Editing a minibinder against a Pseudomonas DUF3077 domain-containing protein

Target, the DUF3077 domain-containing protein: MTDIAFLPEEAKQRWRDLTHAMAIMGLGHLARLYGQLEGYIMALLDFGRVTAPQGKQLLKAAADLFAQCRSEYLKHKQKPRRHIAGAVGERIEQSQRRSQRVC

Starting minibinder: SLEKKFKRFMEMKKELIKLLKAFMKVKKNPDPETQKEFIKELEKFEKLMDKYRDDHEDFMYYMFQELKNISPENRELFDSFIELAKLMREDD

Predicted starting complex, target first:
């Protein structure tokens, strides 16, 4: 987990959004999302929103994440999609019952 | 064709928006009715994703781009989209 506490809140949000997307949007869009993240970090550097060491740290973290995501996607390529409606519904129902009864 | 792909994307987008709204409702007001509606919409969306399997990754990226705007309304939809996408991936 990369420490991003030094970033402004909007930059933290953008970082989380893009890094989450890299992990879930699939191999076919991974490079494009990484490019968006890299471009955003370069903009932070260009506009003085981070120091040079901070920008270098972010760029390395992004590259490491790219390699990690690529490796995970290649391991799981073409895995059959499962029917998750029941499983997701059960998790939500279970959480909801606890919330409702405690209130 | 491009026109056919756009038509498929609009069909999937329409159902995904309904699903995300149902997801937000069940999170805010958990009860049997909101749970049933969410599951109903999720099953509909899963059928569409199966039907248009080859478009899945392109569609999810399209929706990421559509919802990433920072307006308050879009923000809640975007967060729900990411959360739901993570749940769907975790069963891989």
């Amino acid at each position: 987990m990369t420490d991003i506490a030094f970033l402004p809140e909007e930059a933290k949000q953008r970082w989380r959004d893009l890094t989450h997307a890299m992990a879930i949007m699939g191999l076919g869009h991974l490079a494009r999302l990484y490019g968006q993240l890299e471009g955003y970090i370069m903009a932070l550097l260009d506009f003085g929103r981070v120091t040079a060491p901070q920008g270098k740290q972010l760029l390395k973290a992004a590259a490491d994440l790219f390699a990690q995501c690529r490796s995970e996607y290649l391991k799981h390529k073409q895995k059959p999609r499962r029917h998750i409606a029941g499983a997701v519904g059960e998790r939500i129902e279970q959480s909801q019952r606890r919330s409702q009864r405690v209130c | 064709s491009l026109e056919k792909k756009f038509k498929r994307f609009m069909e999937m987008k329409k159902e995904l928006i309904k699903l995300l709204k149902a997801f937000m409702k069940v999170k805010k007001n958990p009860d049997p009715e909101t749970q049933k509606e969410f599951i109903k919409e999720l099953e509909k969306f899963e059928k569409l994703m199966d039907k248009y399997r080859d478009d899945h990754e392109d569609f999810m990226y399209y929706m990421f781009q559509e919802l990433k705007n920072i307006s308050p309304e879009n923000r809640e939809l975007f967060d729900s989209f990411i959360e739901l996408a993570k749940l769907m991936r975790e069963d891989d």

All structures and binding effects here are computed, and only experiments could confirm them.

1. Problem: The starting design is the first reference. Its Phe64, in helix 3, rests against target Leu18, Ala21 and Leu33. What does F64Y do? Solution: The variant ranks better and becomes the reference. Tyr64 keeps target Ala21 and Leu33 but trades Leu18 for Met25. The ring probably still suits this nonpolar patch while sitting a little differently; no hydrogen bond from its hydroxyl explains the gain.

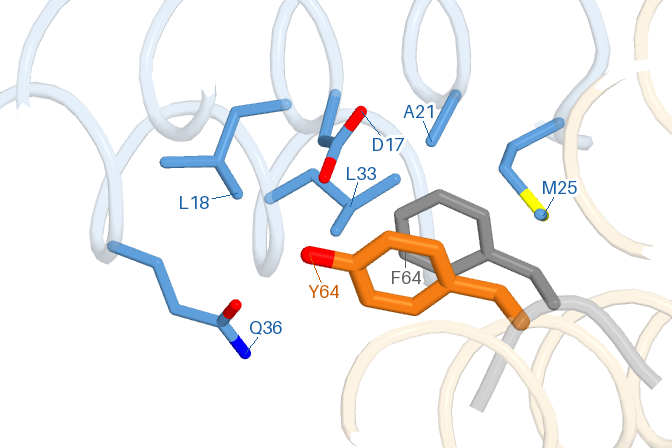
F64Y near target Leu18, Ala21, Met25 and Leu33, with the old side chain gray, the new one orange and target residues blue. In every panel, a dashed line is a polar contact in that particular model; the text goes by what most predictions agree on, which may be fewer bonds.

2. Problem: Binder Ile39, in helix 2, touches target Ala85, while Glu57, in helix 3, meets target Gly26 and hydrogen-bonds to Tyr73. How does I39F + E57H fare? Solution: It ranks far worse, and the model cannot place it reliably on the target. Added bulk at 39 or the loss of the acid at 57 could be responsible.

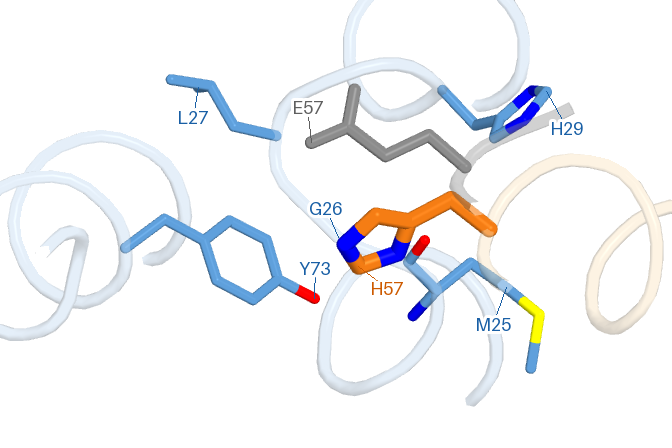
E57H near target Gly26, His29 and Tyr73.

3. Problem: Binder Arg53 has no consistent target partner, Ile82 in helix 4 touches target His20 and Ile24, and the terminal Asp92 pairs with target Lys79. What follows from R53E + I82F + D92M? Solution: The predicted effect is positive, and all three edits carry forward. Phe82 keeps the old contacts and adds target Asp17 and Ala21, while Glu53 and Met92 have no lasting partners. Broader coverage of the target helix is a plausible reason, though Phe82 is not tested alone.

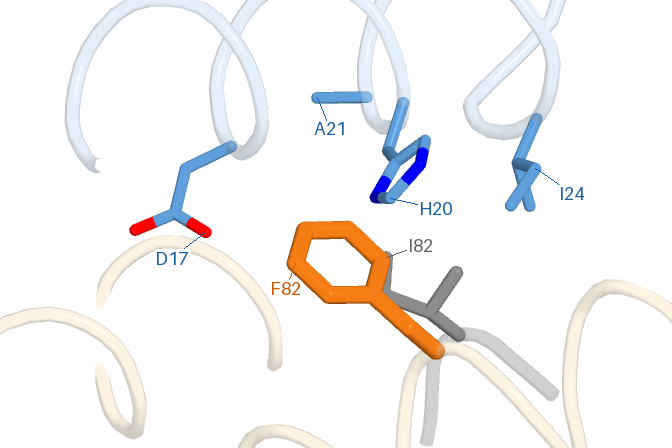
I82F near target Asp17, His20, Ala21 and Ile24.

4. Problem: Binder Glu57 now lies against target Gly26 and His29 and hydrogen-bonds to the Gly28 backbone. Arg75, in helix 4, touches target Gln13 and forms a salt bridge with Asp17. What about E57N + R75L? Solution: By the model, this variant is far less likely to bind, and its placement is uncertain. Both edits remove an interface charge, and leucine cannot form the salt bridge; either loss may matter.

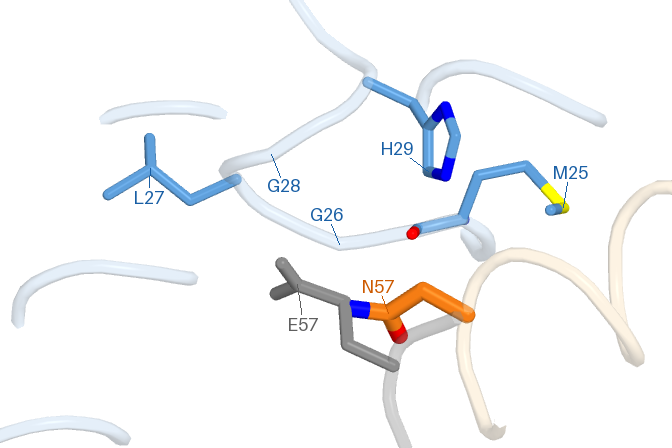
E57N near target Gly26, Gly28 and His29.

5. Problem: In helix 2, binder Gln35 touches target Ile92, and Glu46 meets target His83 and hydrogen-bonds to the Ile84 backbone. Arg75 pairs with target Asp17. How does Q35Y + E46P + R75Y compare? Solution: The predicted effect is strongly negative, with no dependable complex to inspect. Proline may disrupt helix 2 and tyrosine lacks arginine's charge, but the three effects cannot be separated.

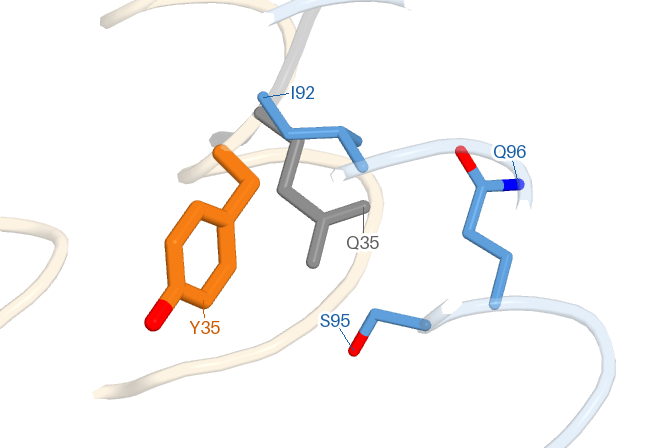
Q35Y near target Ile92, Ser95 and Gln96, with the two designs superimposed.

6. Problem: Binder Glu57 sits by target Gly26, Gly28 and His29. Asp91, at the end of helix 4, hydrogen-bonds to target His76 and pairs with Lys79. What does E57D + D91F do? Solution: The pair ranks better and enters the reference. Asp57 stays against target Gly26 and hydrogen-bonds to Tyr73, while Phe91 lies on a different surface, target Ile84, Ala87, Val88 and Arg91. Binder Asp50 also gains a salt bridge with target Arg82. Covering a largely nonpolar patch and shortening the acid may both contribute.

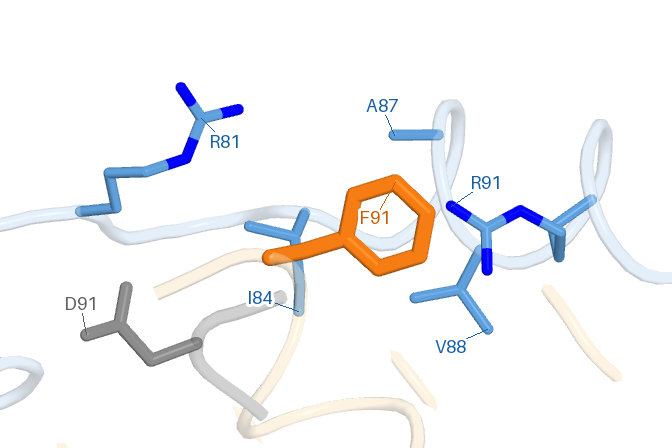
D91F near target Ile84, Ala87, Val88 and Arg91, with the two designs superimposed.

7. Problem: Binder Arg89, in helix 4, hydrogen-bonds to the backbone of target Ala23 and Met25 and touches Ile24, Tyr73 and His76. Phe91 covers the patch around target Ile84. How does R89Q + F91Y fare? Solution: It ranks far worse. Gln89 retains only target Ala23 and Ile24, and Tyr91 leaves the patch and just grazes Arg82. Glutamine probably lacks arginine's reach, and the added hydroxyl may be unwelcome on the nonpolar surface.

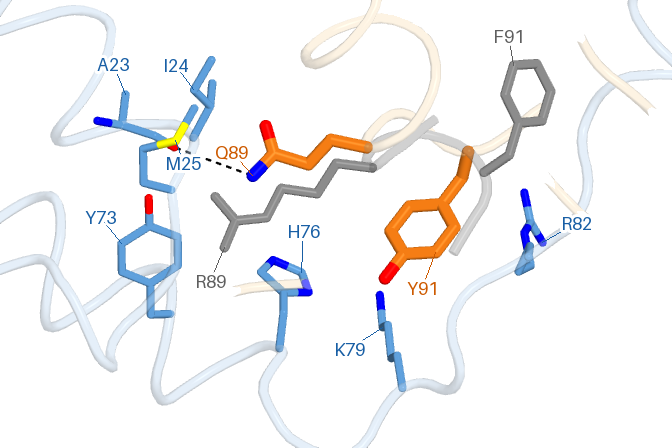
R89Q + F91Y near target Ala23, Ile24, Met25, His76 and Arg82.

8. Problem: Binder Asp50 pairs with target Arg82, Tyr64 covers target Ala21, Met25 and Leu33, and Leu87 touches target Val88 and Arg91. What follows from D50Y + Y64A + L87V? Solution: The model finds binding much less likely. Tyr50 trades the salt bridge for a hydrogen bond to the target Arg82 backbone, Ala64 hardly reaches Met25, and Val87 keeps only Val88. Lost nonpolar packing is a likely cause, though the missing charge pair may add to it.

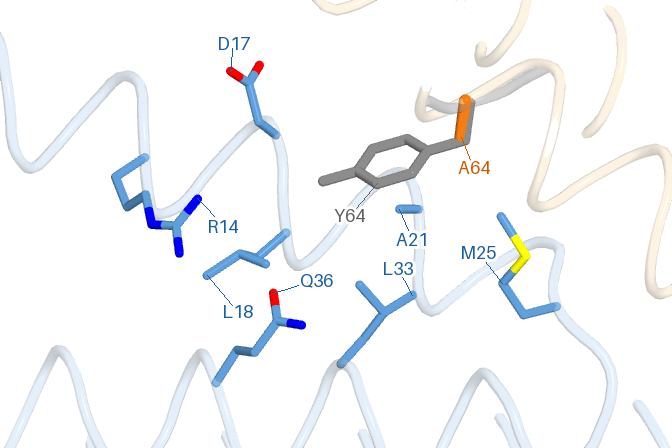
Y64A near target Leu18, Ala21, Met25 and Leu33.

9. Problem: Binder Lys27, in helix 1, has no regular contact with the target, and Ile39 touches target Ala85. What about K27Y + I39L? Solution: The predicted effect is large and negative. Tyr27 also finds no partner, and Leu39 shifts to target Val88 and Gly89. Elsewhere, binder Asp50 and Asp57 lose their bonds to target Arg82 and Tyr73. The interface may have shifted, but the edited residues' own contacts do not explain so large a drop.

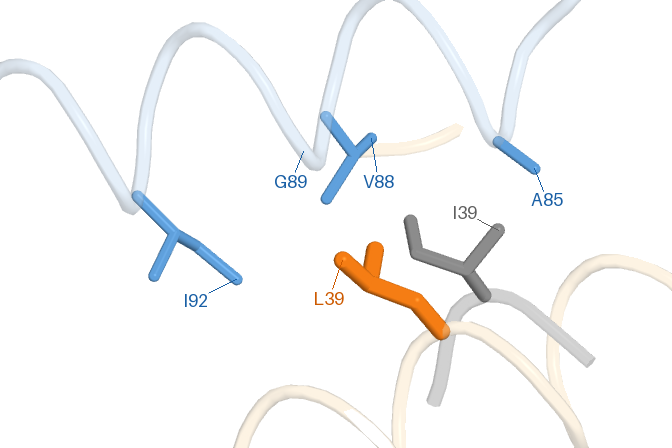
I39L near target Ala85, Val88 and Gly89.

10. Problem: Binder Ala85, in helix 4, rests on target Ile24. What does A85G do? Solution: It ranks about the same, so the reference keeps alanine. Gly85 only brushes target Ile24, which suggests that the methyl group contributes little.

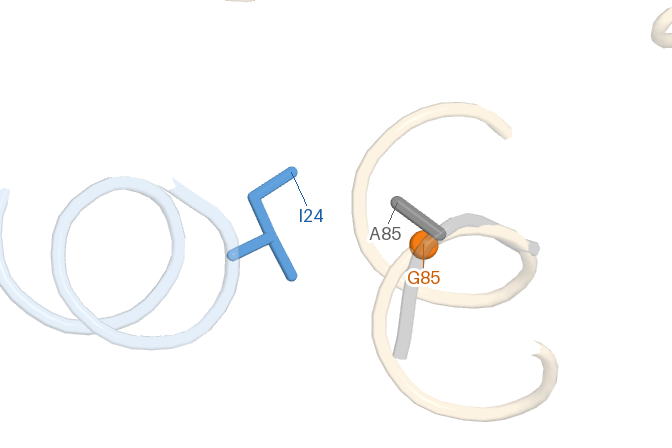
A85G near target Ile24.

11. Problem: Binder Phe82 spans target Asp17, His20, Ala21 and Ile24, while Met92 only skims target His76, Lys79, Arg81 and Ile84. How does F82Y + M92E compare? Solution: This variant ranks worse. Tyr82 loses target Asp17 and Ala21, and Glu92 remains loosely engaged despite the basic residues nearby. The hydroxyl may keep the ring from seating fully, although an effect of Glu92 cannot be excluded.

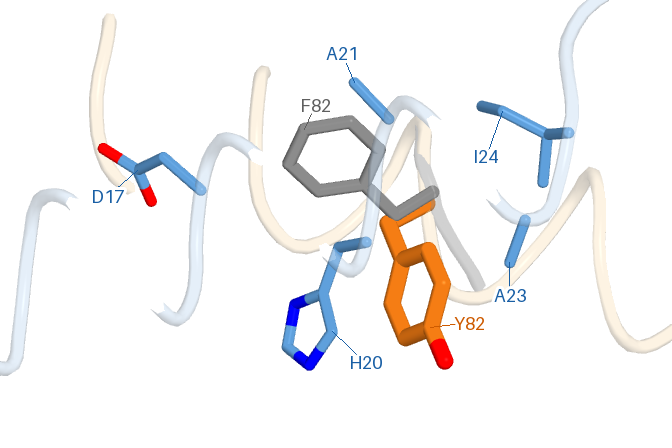
F82Y near target Asp17, His20, Ala21 and Ile24.

12. Problem: Binder Glu46 lies against target Ile84, and Ile70, in helix 3, has no stable target contact. What follows from E46K + I70N? Solution: By the model, the variant is more likely to bind, and it becomes the reference. Lys46 still touches target Ile84 but sits near the like-charged Arg81, and Asn70 has no partner. Binder Leu42 moves from target Ala85 to Ile84, and Arg89 adds a hydrogen bond to the target Ile24 backbone, while other contacts are lost. These changes offer no clear explanation for the gain.

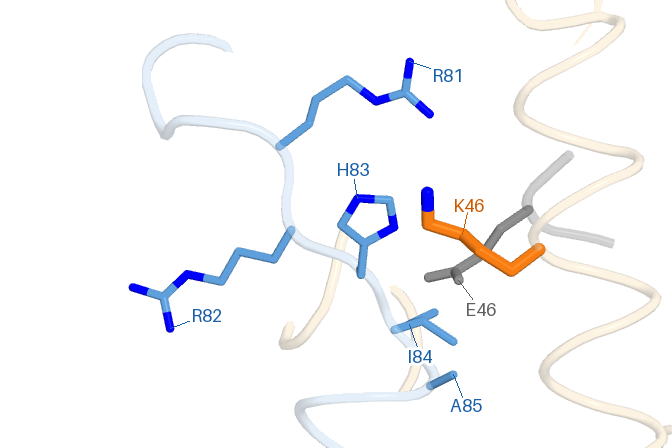
E46K near target Arg81 and Ile84.

13. Problem: Binder Asp58, in helix 3, hydrogen-bonds to target His29. How does D58G fare? Solution: The predicted effect is sharply negative. Gly58 scarcely touches target His29. This lone edit shows that the position matters in the model, probably through the hydrogen bond, though glycine may also loosen the helix.

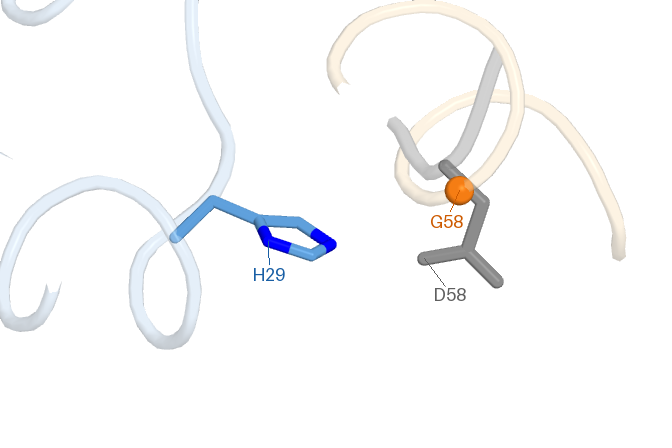
D58G near target His29.

14. Problem: Binder Ile39 now just grazes target Val88, Glu43 in the same helix touches target Ala85, and Leu77 in helix 4 has no persistent target contact. What about I39L + E43D + L77F? Solution: The combination ranks worse. Leu39 skims target Gly89, neither Asp43 nor Phe77 holds a contact, and binder Leu42 loses target Ile84. Helix 2 may sit less snugly, or Phe77 may disturb the binder's own packing.

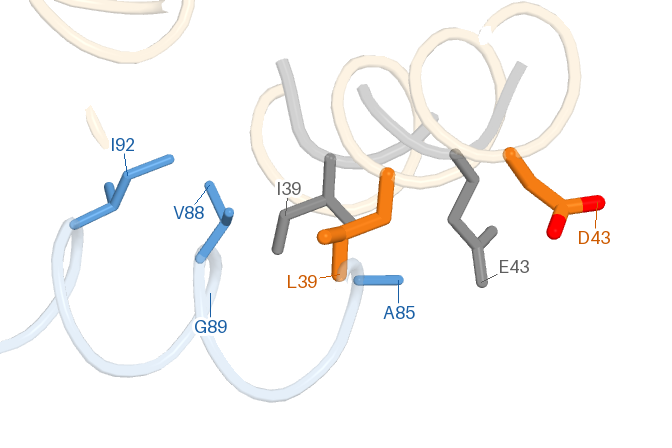
I39L + E43D near target Ala85, Val88 and Gly89.

15. Problem: Binder Asp57 meets target Gly26 and hydrogen-bonds to Tyr73, and Phe78, in helix 4, lies against target Asp17. What does D57G + F78I do? Solution: Predicted binding becomes far less likely. Gly57 makes only glancing contact with target Met25 and His29, Ile78 hardly reaches Asp17, and binder Tyr64 loses target Ala21 and Leu33. The smaller side chains seem to loosen the central interface, which new bonds near the binder's C-terminus do not offset.

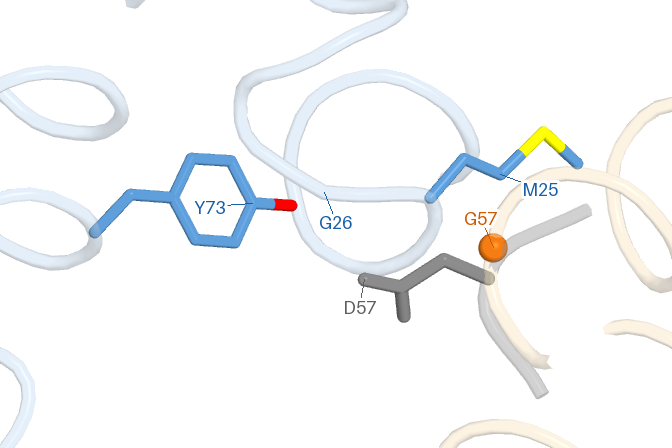
D57G near target Met25, Gly26 and Tyr73.

16. Problem: Binder Arg75 touches target Gln13 and pairs with Asp17, while Phe91 covers target Ile84, Ala87 and Arg91. How does R75F + F91M compare? Solution: It ranks far worse, and no trustworthy binding arrangement emerges. Phenylalanine cannot keep the salt bridge, and flexible methionine may be a poor substitute for a flat ring.

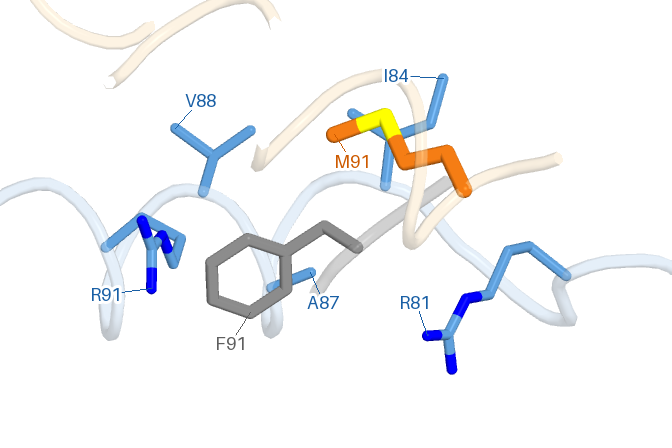
F91M near target Ile84, Ala87 and Arg91.

17. Problem: Binder Tyr61, in helix 3, touches target Met25, His29, Arg32 and Leu33, and Tyr64 covers the adjoining patch. Arg89 hydrogen-bonds to the target backbone from Ala23 to Met25 and contacts His76. What follows from Y61H + Y64V + R89H? Solution: The predicted effect is strongly negative, and the model cannot settle on a complex. Each edit shortens a well-engaged side chain, so both packing and hydrogen bonding probably suffer.

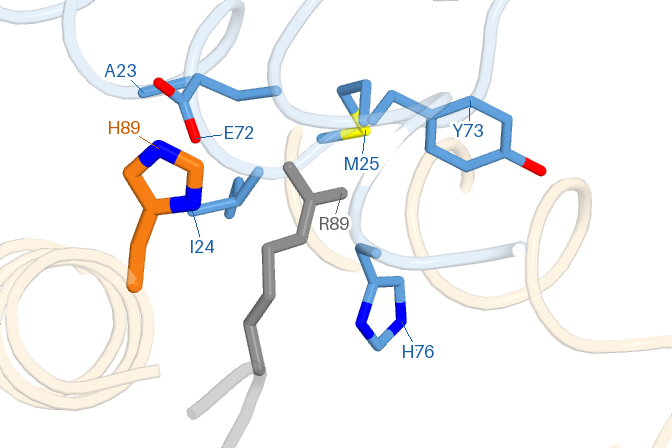
R89H near target Ala23, Ile24, Met25 and His76, with the two designs superimposed.

18. Problem: Binder Asp57 hydrogen-bonds to target Tyr73, and Arg75 pairs with target Asp17. What about D57I + R75K? Solution: The variant ranks far worse, with no reliable placement. Isoleucine cannot hydrogen-bond through its side chain, and lysine keeps arginine's charge but not its shape. Every failing substitution at 57 or 75 comes with other edits, so neither position is shown to be essential by itself.

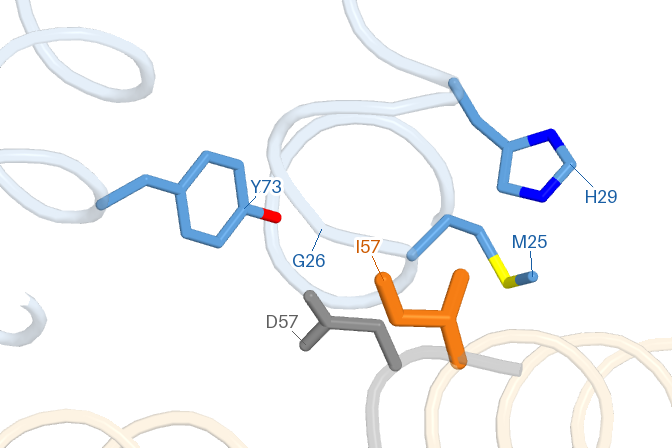
D57I near target Gly26 and Tyr73.

The best design is the reference from trial 12, carrying E46K + R53E + E57D + F64Y + I70N + I82F + D91F + D92M. It ranks far better than the start, and its interface is predicted with confidence.

Final sequence: SLEKKFKRFMEMKKELIKLLKAFMKVKKNPDPETQKEFIKELEKFKKLMDKYEDDHDDFMYYMYQELKNNSPENRELFDSFFELAKLMREFM

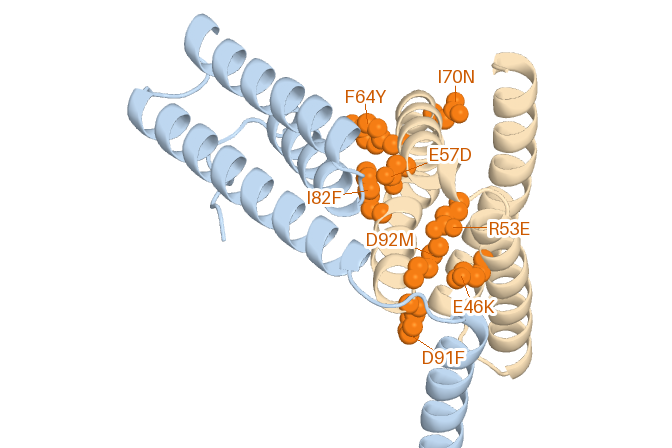
The final complex, with the target pale blue, the binder pale orange and side chains that differ from the start as orange spheres.

The predictions favor a binder that lays aromatic rings on this target's helices: Tyr61 and Tyr64 around target Met25 and Leu33, Phe78 and Phe82 along the stretch from target Asp17 to Ile24, and Phe91 by target Ile84 and Ala87. They also favor specific polar partners: an acid at 57 near target Gly26 and Tyr73, Asp58 for target His29, Arg75 for target Asp17, and Arg89 for the target backbone from Ala23 to Met25. Single edits support Tyr64 and Asp58 directly and show that 85 tolerates glycine; the rest is inferred from combined edits and contacts.

The predictions argue against shrinking those rings, stripping the charges at 57, 58, 75 or 89, putting proline in helix 2, or replacing Ile39 with leucine or phenylalanine. Tyrosine is favored over phenylalanine at 64, but variants carrying it at 82 or 91 rank worse, so those sites appear best served by a ring without the hydroxyl.